# Designing a minibinder against a putative acetyltransferase

The target was a putative acetyltransferase from the Bacteroidota/Chlorobiota group. The site comprised helices and loops near its N-terminus, largely hydrophobic but edged with arginines. The binder had 68 residues and five strands.

Target: MSGLKSLLDGKPWLKNTVHRLLIPKGQARPRWTTRVFINPWVHRRGRGAKVAGSARLDLFPFNRFELGAGSTVEDFVTLNNGVGDLCIGDNTRIGISNVLIAPVRIGNNCILAQNIVISGLNHGYENPDLPIKDQPVSKKEIVIEDDCWIGANVSIAAGVTVGKHAVVGAGSVVTKSVPPFHIAVGNPAKVIKKYDFAEKKWVKV

Starting binder: DVEIVGVHTFTFPEDNTRVTLTLYIQNGERKVAIIFTPLDDDDDEDVTLILTKSPNGEITLEPVKKKN

A model of the two together, with the target as the first chain:
Amino acid sequence: MSGLKSLLDGKPWLKNTVHRLLIPKGQARPRWTTRVFINPWVHRRGRGAKVAGSARLDLFPFNRFELGAGSTVEDFVTLNNGVGDLCIGDNTRIGISNVLIAPVRIGNNCILAQNIVISGLNHGYENPDLPIKDQPVSKKEIVIEDDCWIGANVSIAAGVTVGKHAVVGAGSVVTKSVPPFHIAVGNPAKVIKKYDFAEKKWVKV
Amino acid sequence: DVEIVGVHTFTFPEDNTRVTLTLYIQNGERKVAIIFTPLDDDDDEDVTLILTKSPNGEITLEPVKKKN
């Protein structure tokens, strides 16, 4: 992307066109011609994947978008890959009204309930001499490993990994990674149970 | 070897630009050549960007440099 920026700086007519077609500044959604002709050529939707007609697809062709086989994106979900890759594995459900802002990787066989916000993007705030909106953004990938259950109204902070077969209770704010086979709840979320493989049962932590 | 899959042309008068998309496969990679042509200013040359999806799924977008 850096070479593209230098190319655009000298040609305002080109910058305007690329902005409207491929790399819109201040816009969350590419033009329909990109969505119809370019995105299907470079993005992947696996066999049997379903995307509700009401989903908002703010998907750009210069970053990955992958939706694995048998996965579903329900009504009113927002998917945005403007600043990074958005990859969703097989047989995963993205429930109603979820917001996923890349960089995000979600594995296979996950259940995400409703009204979940997952954003791998942070605004800079540390320079008191600039409005926050004018400071650089940073990004840290959020990873949800295979076989996770994420409850409704959960928020997950940038850079967090939710380990394989973890459960996050509804209403939680996840600011730290959750180990595999743990249950975390609360604001901030804290682990309350783990699976003990030696005892073959879930135990309090 | 190049296998052209589609060619689409759009004119955006508000941006003074014509855009041609050539969707193709080269060496097993899916590519789009995106050619931006100014409508009213003959001093500006066409600009071509190549969007490439590699076999591992990574995507690159690079301008084409003229060699001659």

All structures and binding outcomes here were computed, not measured. Each candidate was made from the working design, the best so far, and compared with it.

## The arginine edges and Trp41

The first candidate, Glu14→Trp with Val19→Gln, was predicted to reduce affinity. Loop residue Glu14 had formed salt bridges with target Arg20 and Arg31, whereas tryptophan only lay against Arg20. On strand 2, glutamine barely reached target Leu21, which valine had packed against. Losing either charge pairing or hydrophobic contact could have been responsible.

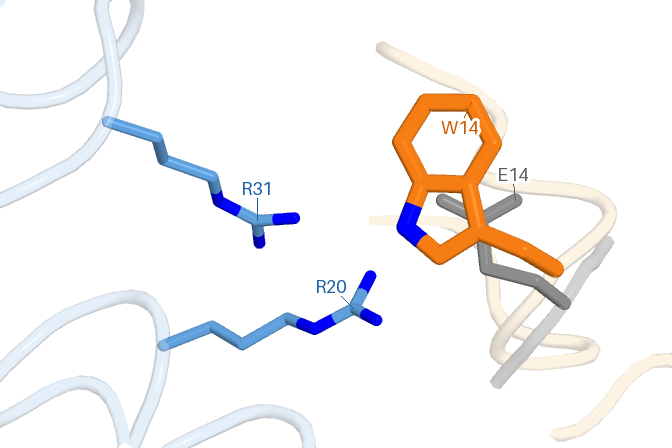
Glu14→Trp beside target Arg20 and Arg31, with the old side chain gray, the new one orange and target residues blue. Here and below, any dashes link polar atoms that lie close in one sampled model; the text follows the consensus of the predictions, so the two can differ.

Given Leu23→Ile and Val32→Ile, the binder was expected to bind far worse. The original residues, on strands 2 and 3, both touched target Trp41, but the candidate could not be placed reliably, leaving the cause unclear.

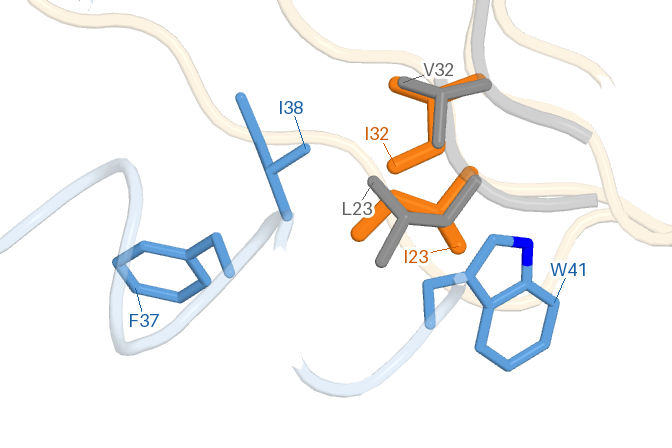
Leu23→Ile and Val32→Ile near target Phe37, Ile38 and Trp41.

His8→Thr with Ile59→Trp registered as a possible affinity loss. Threonine kept strand 1 against target Phe37. On strand 5, tryptophan retained isoleucine's contacts with target Val42 and Phe62 but lost Pro61 and Arg64, perhaps because the rigid ring fitted poorly.

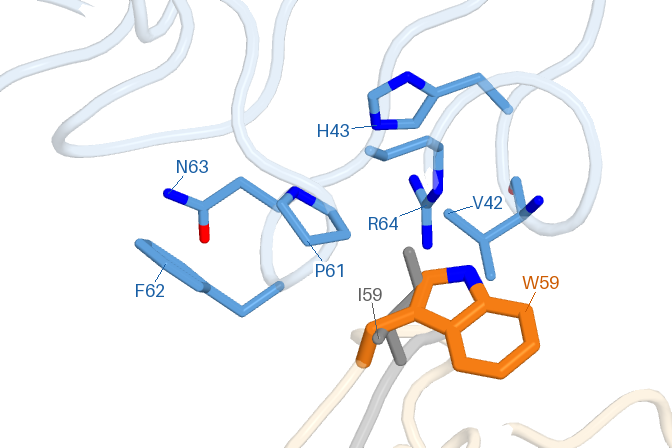
Ile59→Trp among target Val42, Pro61, Phe62 and Arg64.

After Asn56→Asp, predicted affinity stood above that of the working design, and the replacement was kept. Both loop residues only grazed target Arg64, and binder Glu14 lost its salt bridge to Arg20. The contacts did not explain the gain, though longer-range attraction to Arg64 was plausible.

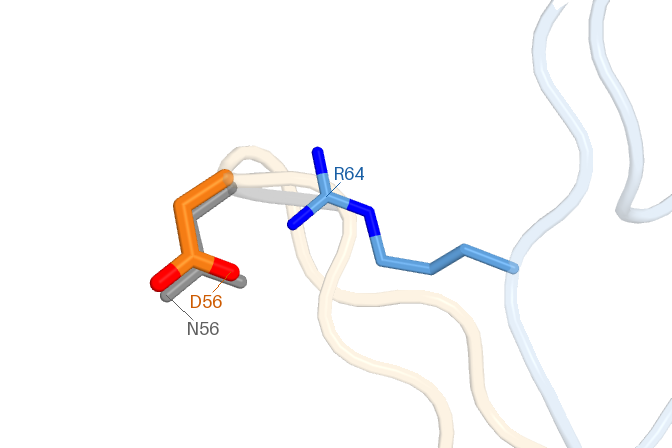
Asn56→Asp near target Arg64.

## The central hydrophobic face

Leu23→Phe was classed as neutral for predicted affinity. The ring added target Phe37 and Ile38 to leucine's contact with Trp41, while binder Ile59 lost target Pro61. The broader packing brought no net benefit, and leucine stayed.

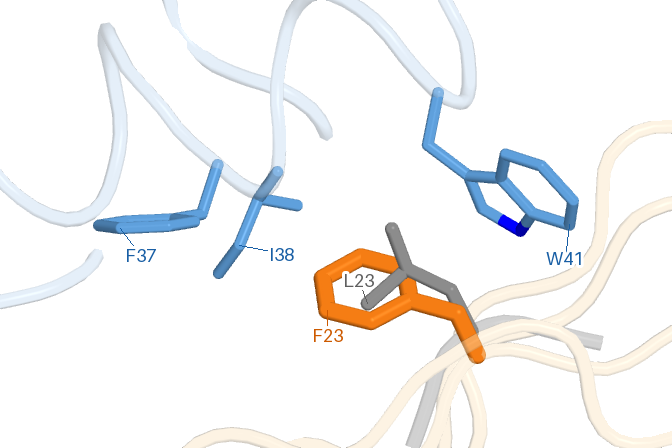
Leu23→Phe against target Phe37, Ile38 and Trp41.

With Ile34→Arg and Phe36→Tyr on strand 3, the binder was predicted to bind much less well, and no dependable complex emerged. Isoleucine had contacted target Leu22 and Ile38, and phenylalanine Leu14, Thr17, Val18 and Leu21. Burying a charge or a hydroxyl there was probably costly.

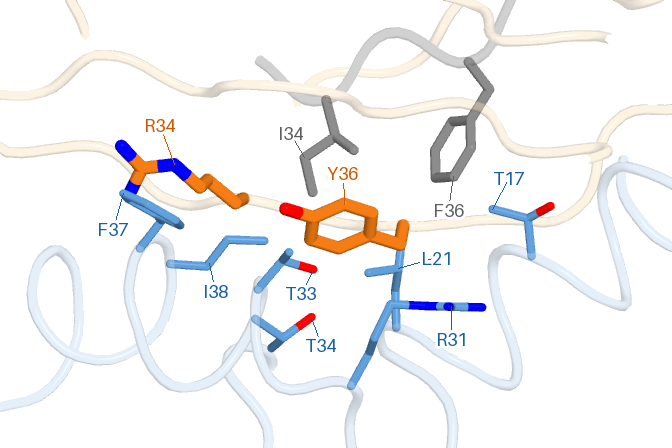
Ile34→Arg and Phe36→Tyr laid onto the earlier design's pose, near target Thr17, Leu21 and Ile38.

## The rim of the site

Phe12→Met with Lys53→Ala came up as a possible affinity gain, and both were carried forward. On strand 1, phenylalanine had touched only target Arg31, while flexible methionine also reached Thr17, Arg20 and Leu21. On strand 4, alanine gave up lysine's hydrogen bond to the target Val42 backbone but still packed there. Closer fit or less positive charge near a basic site might have helped.

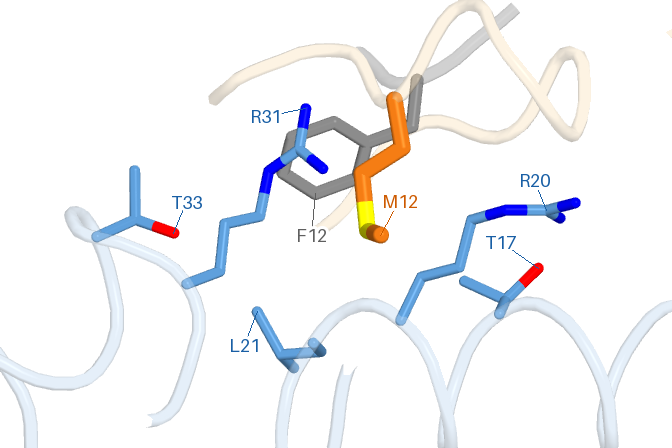
Phe12→Met among target Thr17, Arg20, Leu21 and Arg31.

Leu23→Met with Pro63→Tyr left computed affinity about level, and neither was adopted. Methionine added target Phe37 alongside Trp41. On strand 5, tyrosine met the same target residues as proline, Gly3, Leu4 and Leu7, so its bulk found no new partner.

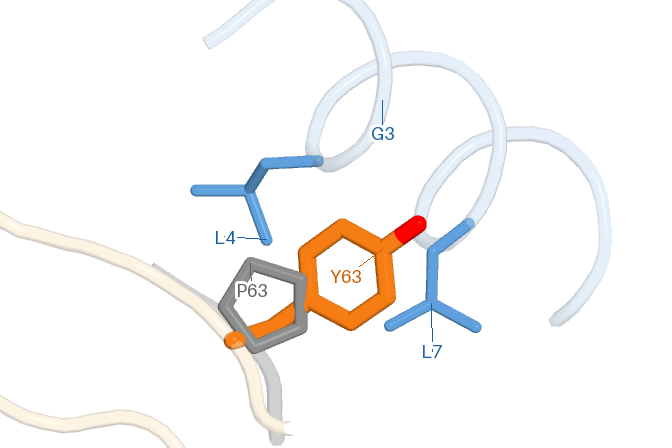
Pro63→Tyr beside target Gly3, Leu4 and Leu7.

Asp15→Glu with Leu23→Val was predicted to be strongly affinity-reducing. Loop residue Asp15 had a hydrogen bond to target Thr17 and a salt bridge to Arg20. The longer glutamate lost both, and binder Glu14 lost its bridge to Arg31, suggesting that reach mattered as well as charge. Valine still touched target Trp41 but could not be excluded as a cause.

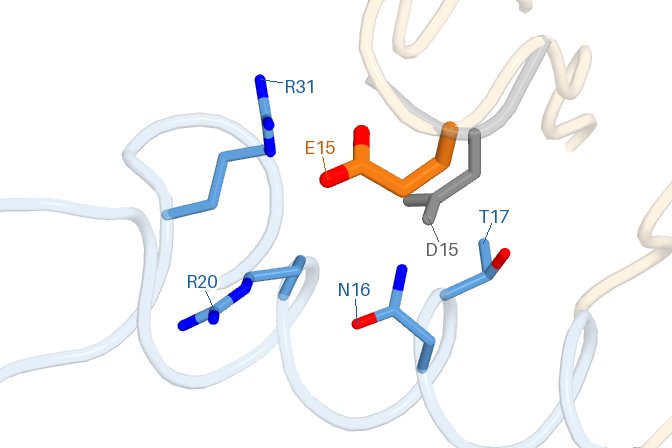
Asp15→Glu near target Thr17, Arg20 and Arg31.

## The helical surface and its adjoining loops

A binder carrying Leu21→Tyr and Glu45→Asp was expected to bind worse. On strand 2, tyrosine kept leucine's contacts with target Phe37 and Ile38, added Leu21, and hydrogen-bonded to Thr33 and Thr34. Either acid at loop position 45 only brushed target Trp13. These contacts did not account for the decline.

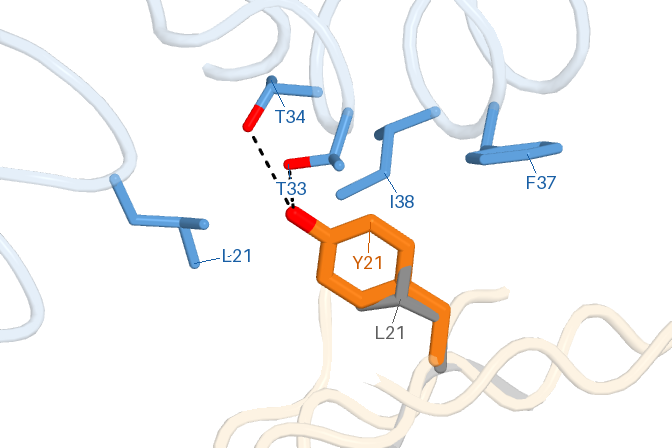
Leu21→Tyr among target Thr33, Thr34, Phe37 and Ile38.

Leu23→Asn was marked as probably making no difference to affinity, and was not kept. Asparagine still lay against target Trp41 and added a hydrogen bond to the Phe37 backbone, which may have offset the cost of a polar group there.

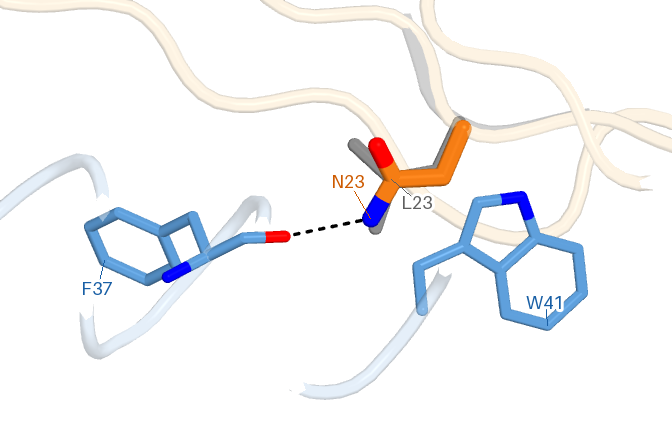
Leu23→Asn beside target Phe37 and Trp41.

After Leu49→Arg and Pro55→Gly, predicted affinity fell far below the working design's, with no trustworthy binding geometry. Leu49, on strand 4, had packed against target Leu4 and Val18, and the Pro55 backbone had hydrogen-bonded to target Arg44. A charge in that greasy patch or a looser loop could have been to blame.

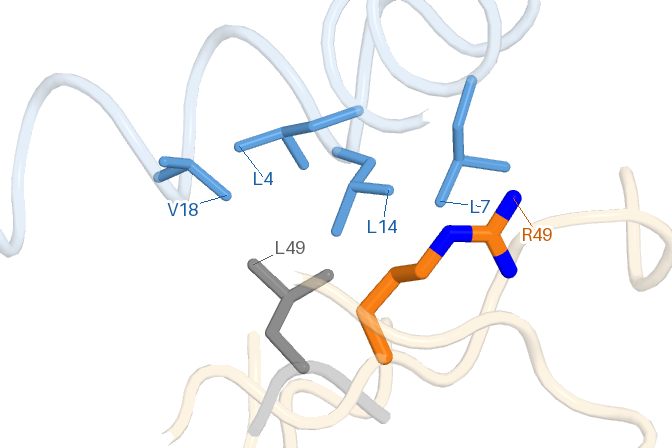
Leu49→Arg laid onto the earlier design's pose, near target Leu4, Leu7, Leu14 and Val18.

His8→Phe with Val32→Ile was classed as lowering modelled affinity. Position 8 still met target Phe37, and position 32 still met Ile38 and Trp41. Crowding by the larger side chains was conceivable, but the contacts gave no clear reason.

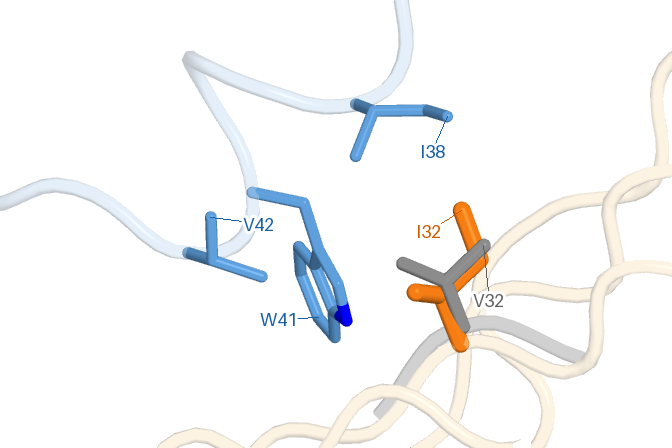
Val32→Ile beside target Ile38, Trp41 and Val42.

Given Leu51→Phe and Ser54→Tyr on strand 4, the binder was expected to bind better, and both joined the working design. Leucine had touched target Val42 and Pro61, while phenylalanine also reached Leu22, Ile38 and Phe62, apparently filling a hydrophobic hollow. Serine had no stable contact, whereas Tyr54 hydrogen-bonded through its backbone to target Arg44. Either replacement could have contributed.

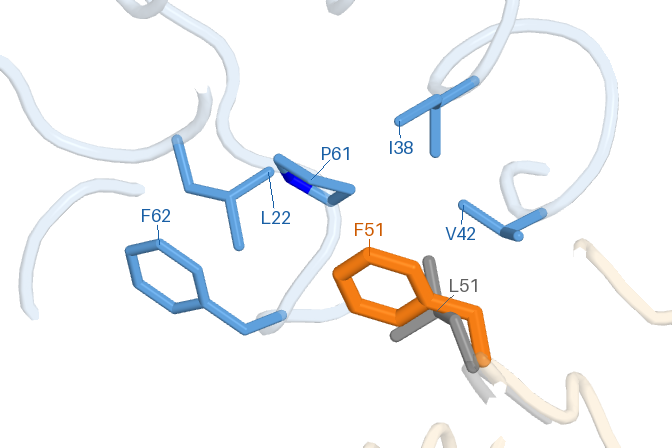
Leu51→Phe among target Leu22, Ile38, Val42, Pro61 and Phe62.

Phe36→Leu registered as likely neutral for affinity, so phenylalanine remained. Leucine kept target Trp13 and Leu14 but lost Thr17, Val18 and Leu21, suggesting that a smaller hydrophobic residue sufficed.

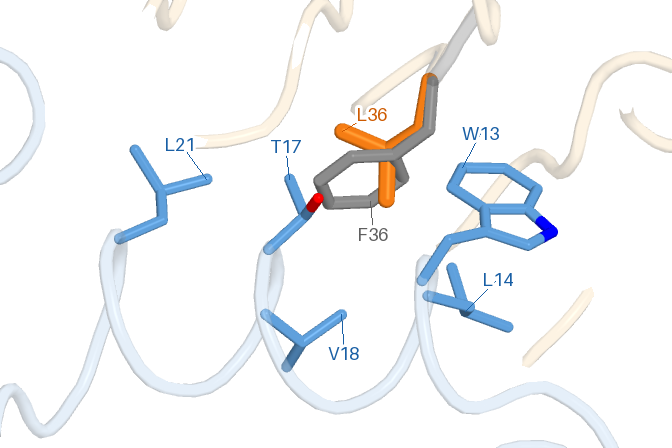
Phe36→Leu near target Trp13, Leu14, Thr17, Val18 and Leu21.

## What the target favored

The best design combined Phe12→Met, Leu51→Phe, Lys53→Ala, Ser54→Tyr and Asn56→Asp. It was predicted to bind far better than the start, with a confidently modelled interface.

Final binder: DVEIVGVHTFTMPEDNTRVTLTLYIQNGERKVAIIFTPLDDDDDEDVTLIFTAYPDGEITLEPVKKKN

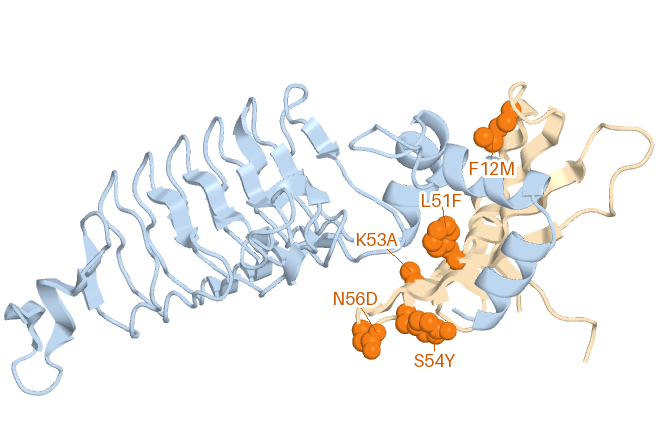
The final complex, with the target pale blue, the binder pale orange and side chains changed from the start as orange spheres.

The predictions favored a broad hydrophobic face: binder Phe51 in the hollow by target Val42, Phe or Leu at 36 by Trp13 and Leu14, Leu21 and Val32 by Ile38, and nonpolar residues at 34, 49 and 59. Binder position 23, against target Trp41, tolerated Leu, Phe, Met and Asn.

At the edges, they favored binder Met12 and the acids Glu14, Asp15 and Asp56 near target arginines, with Ala53, Tyr54 and Pro55 beside target Val42 and Arg44.

They argued against arginine on the hydrophobic face, altering the acids at 14 and 15, beta-branched residues at 23, and added bulk at 21, 32 or 59, although each warning came from paired replacements. Extra contacts alone did not reliably improve predicted binding.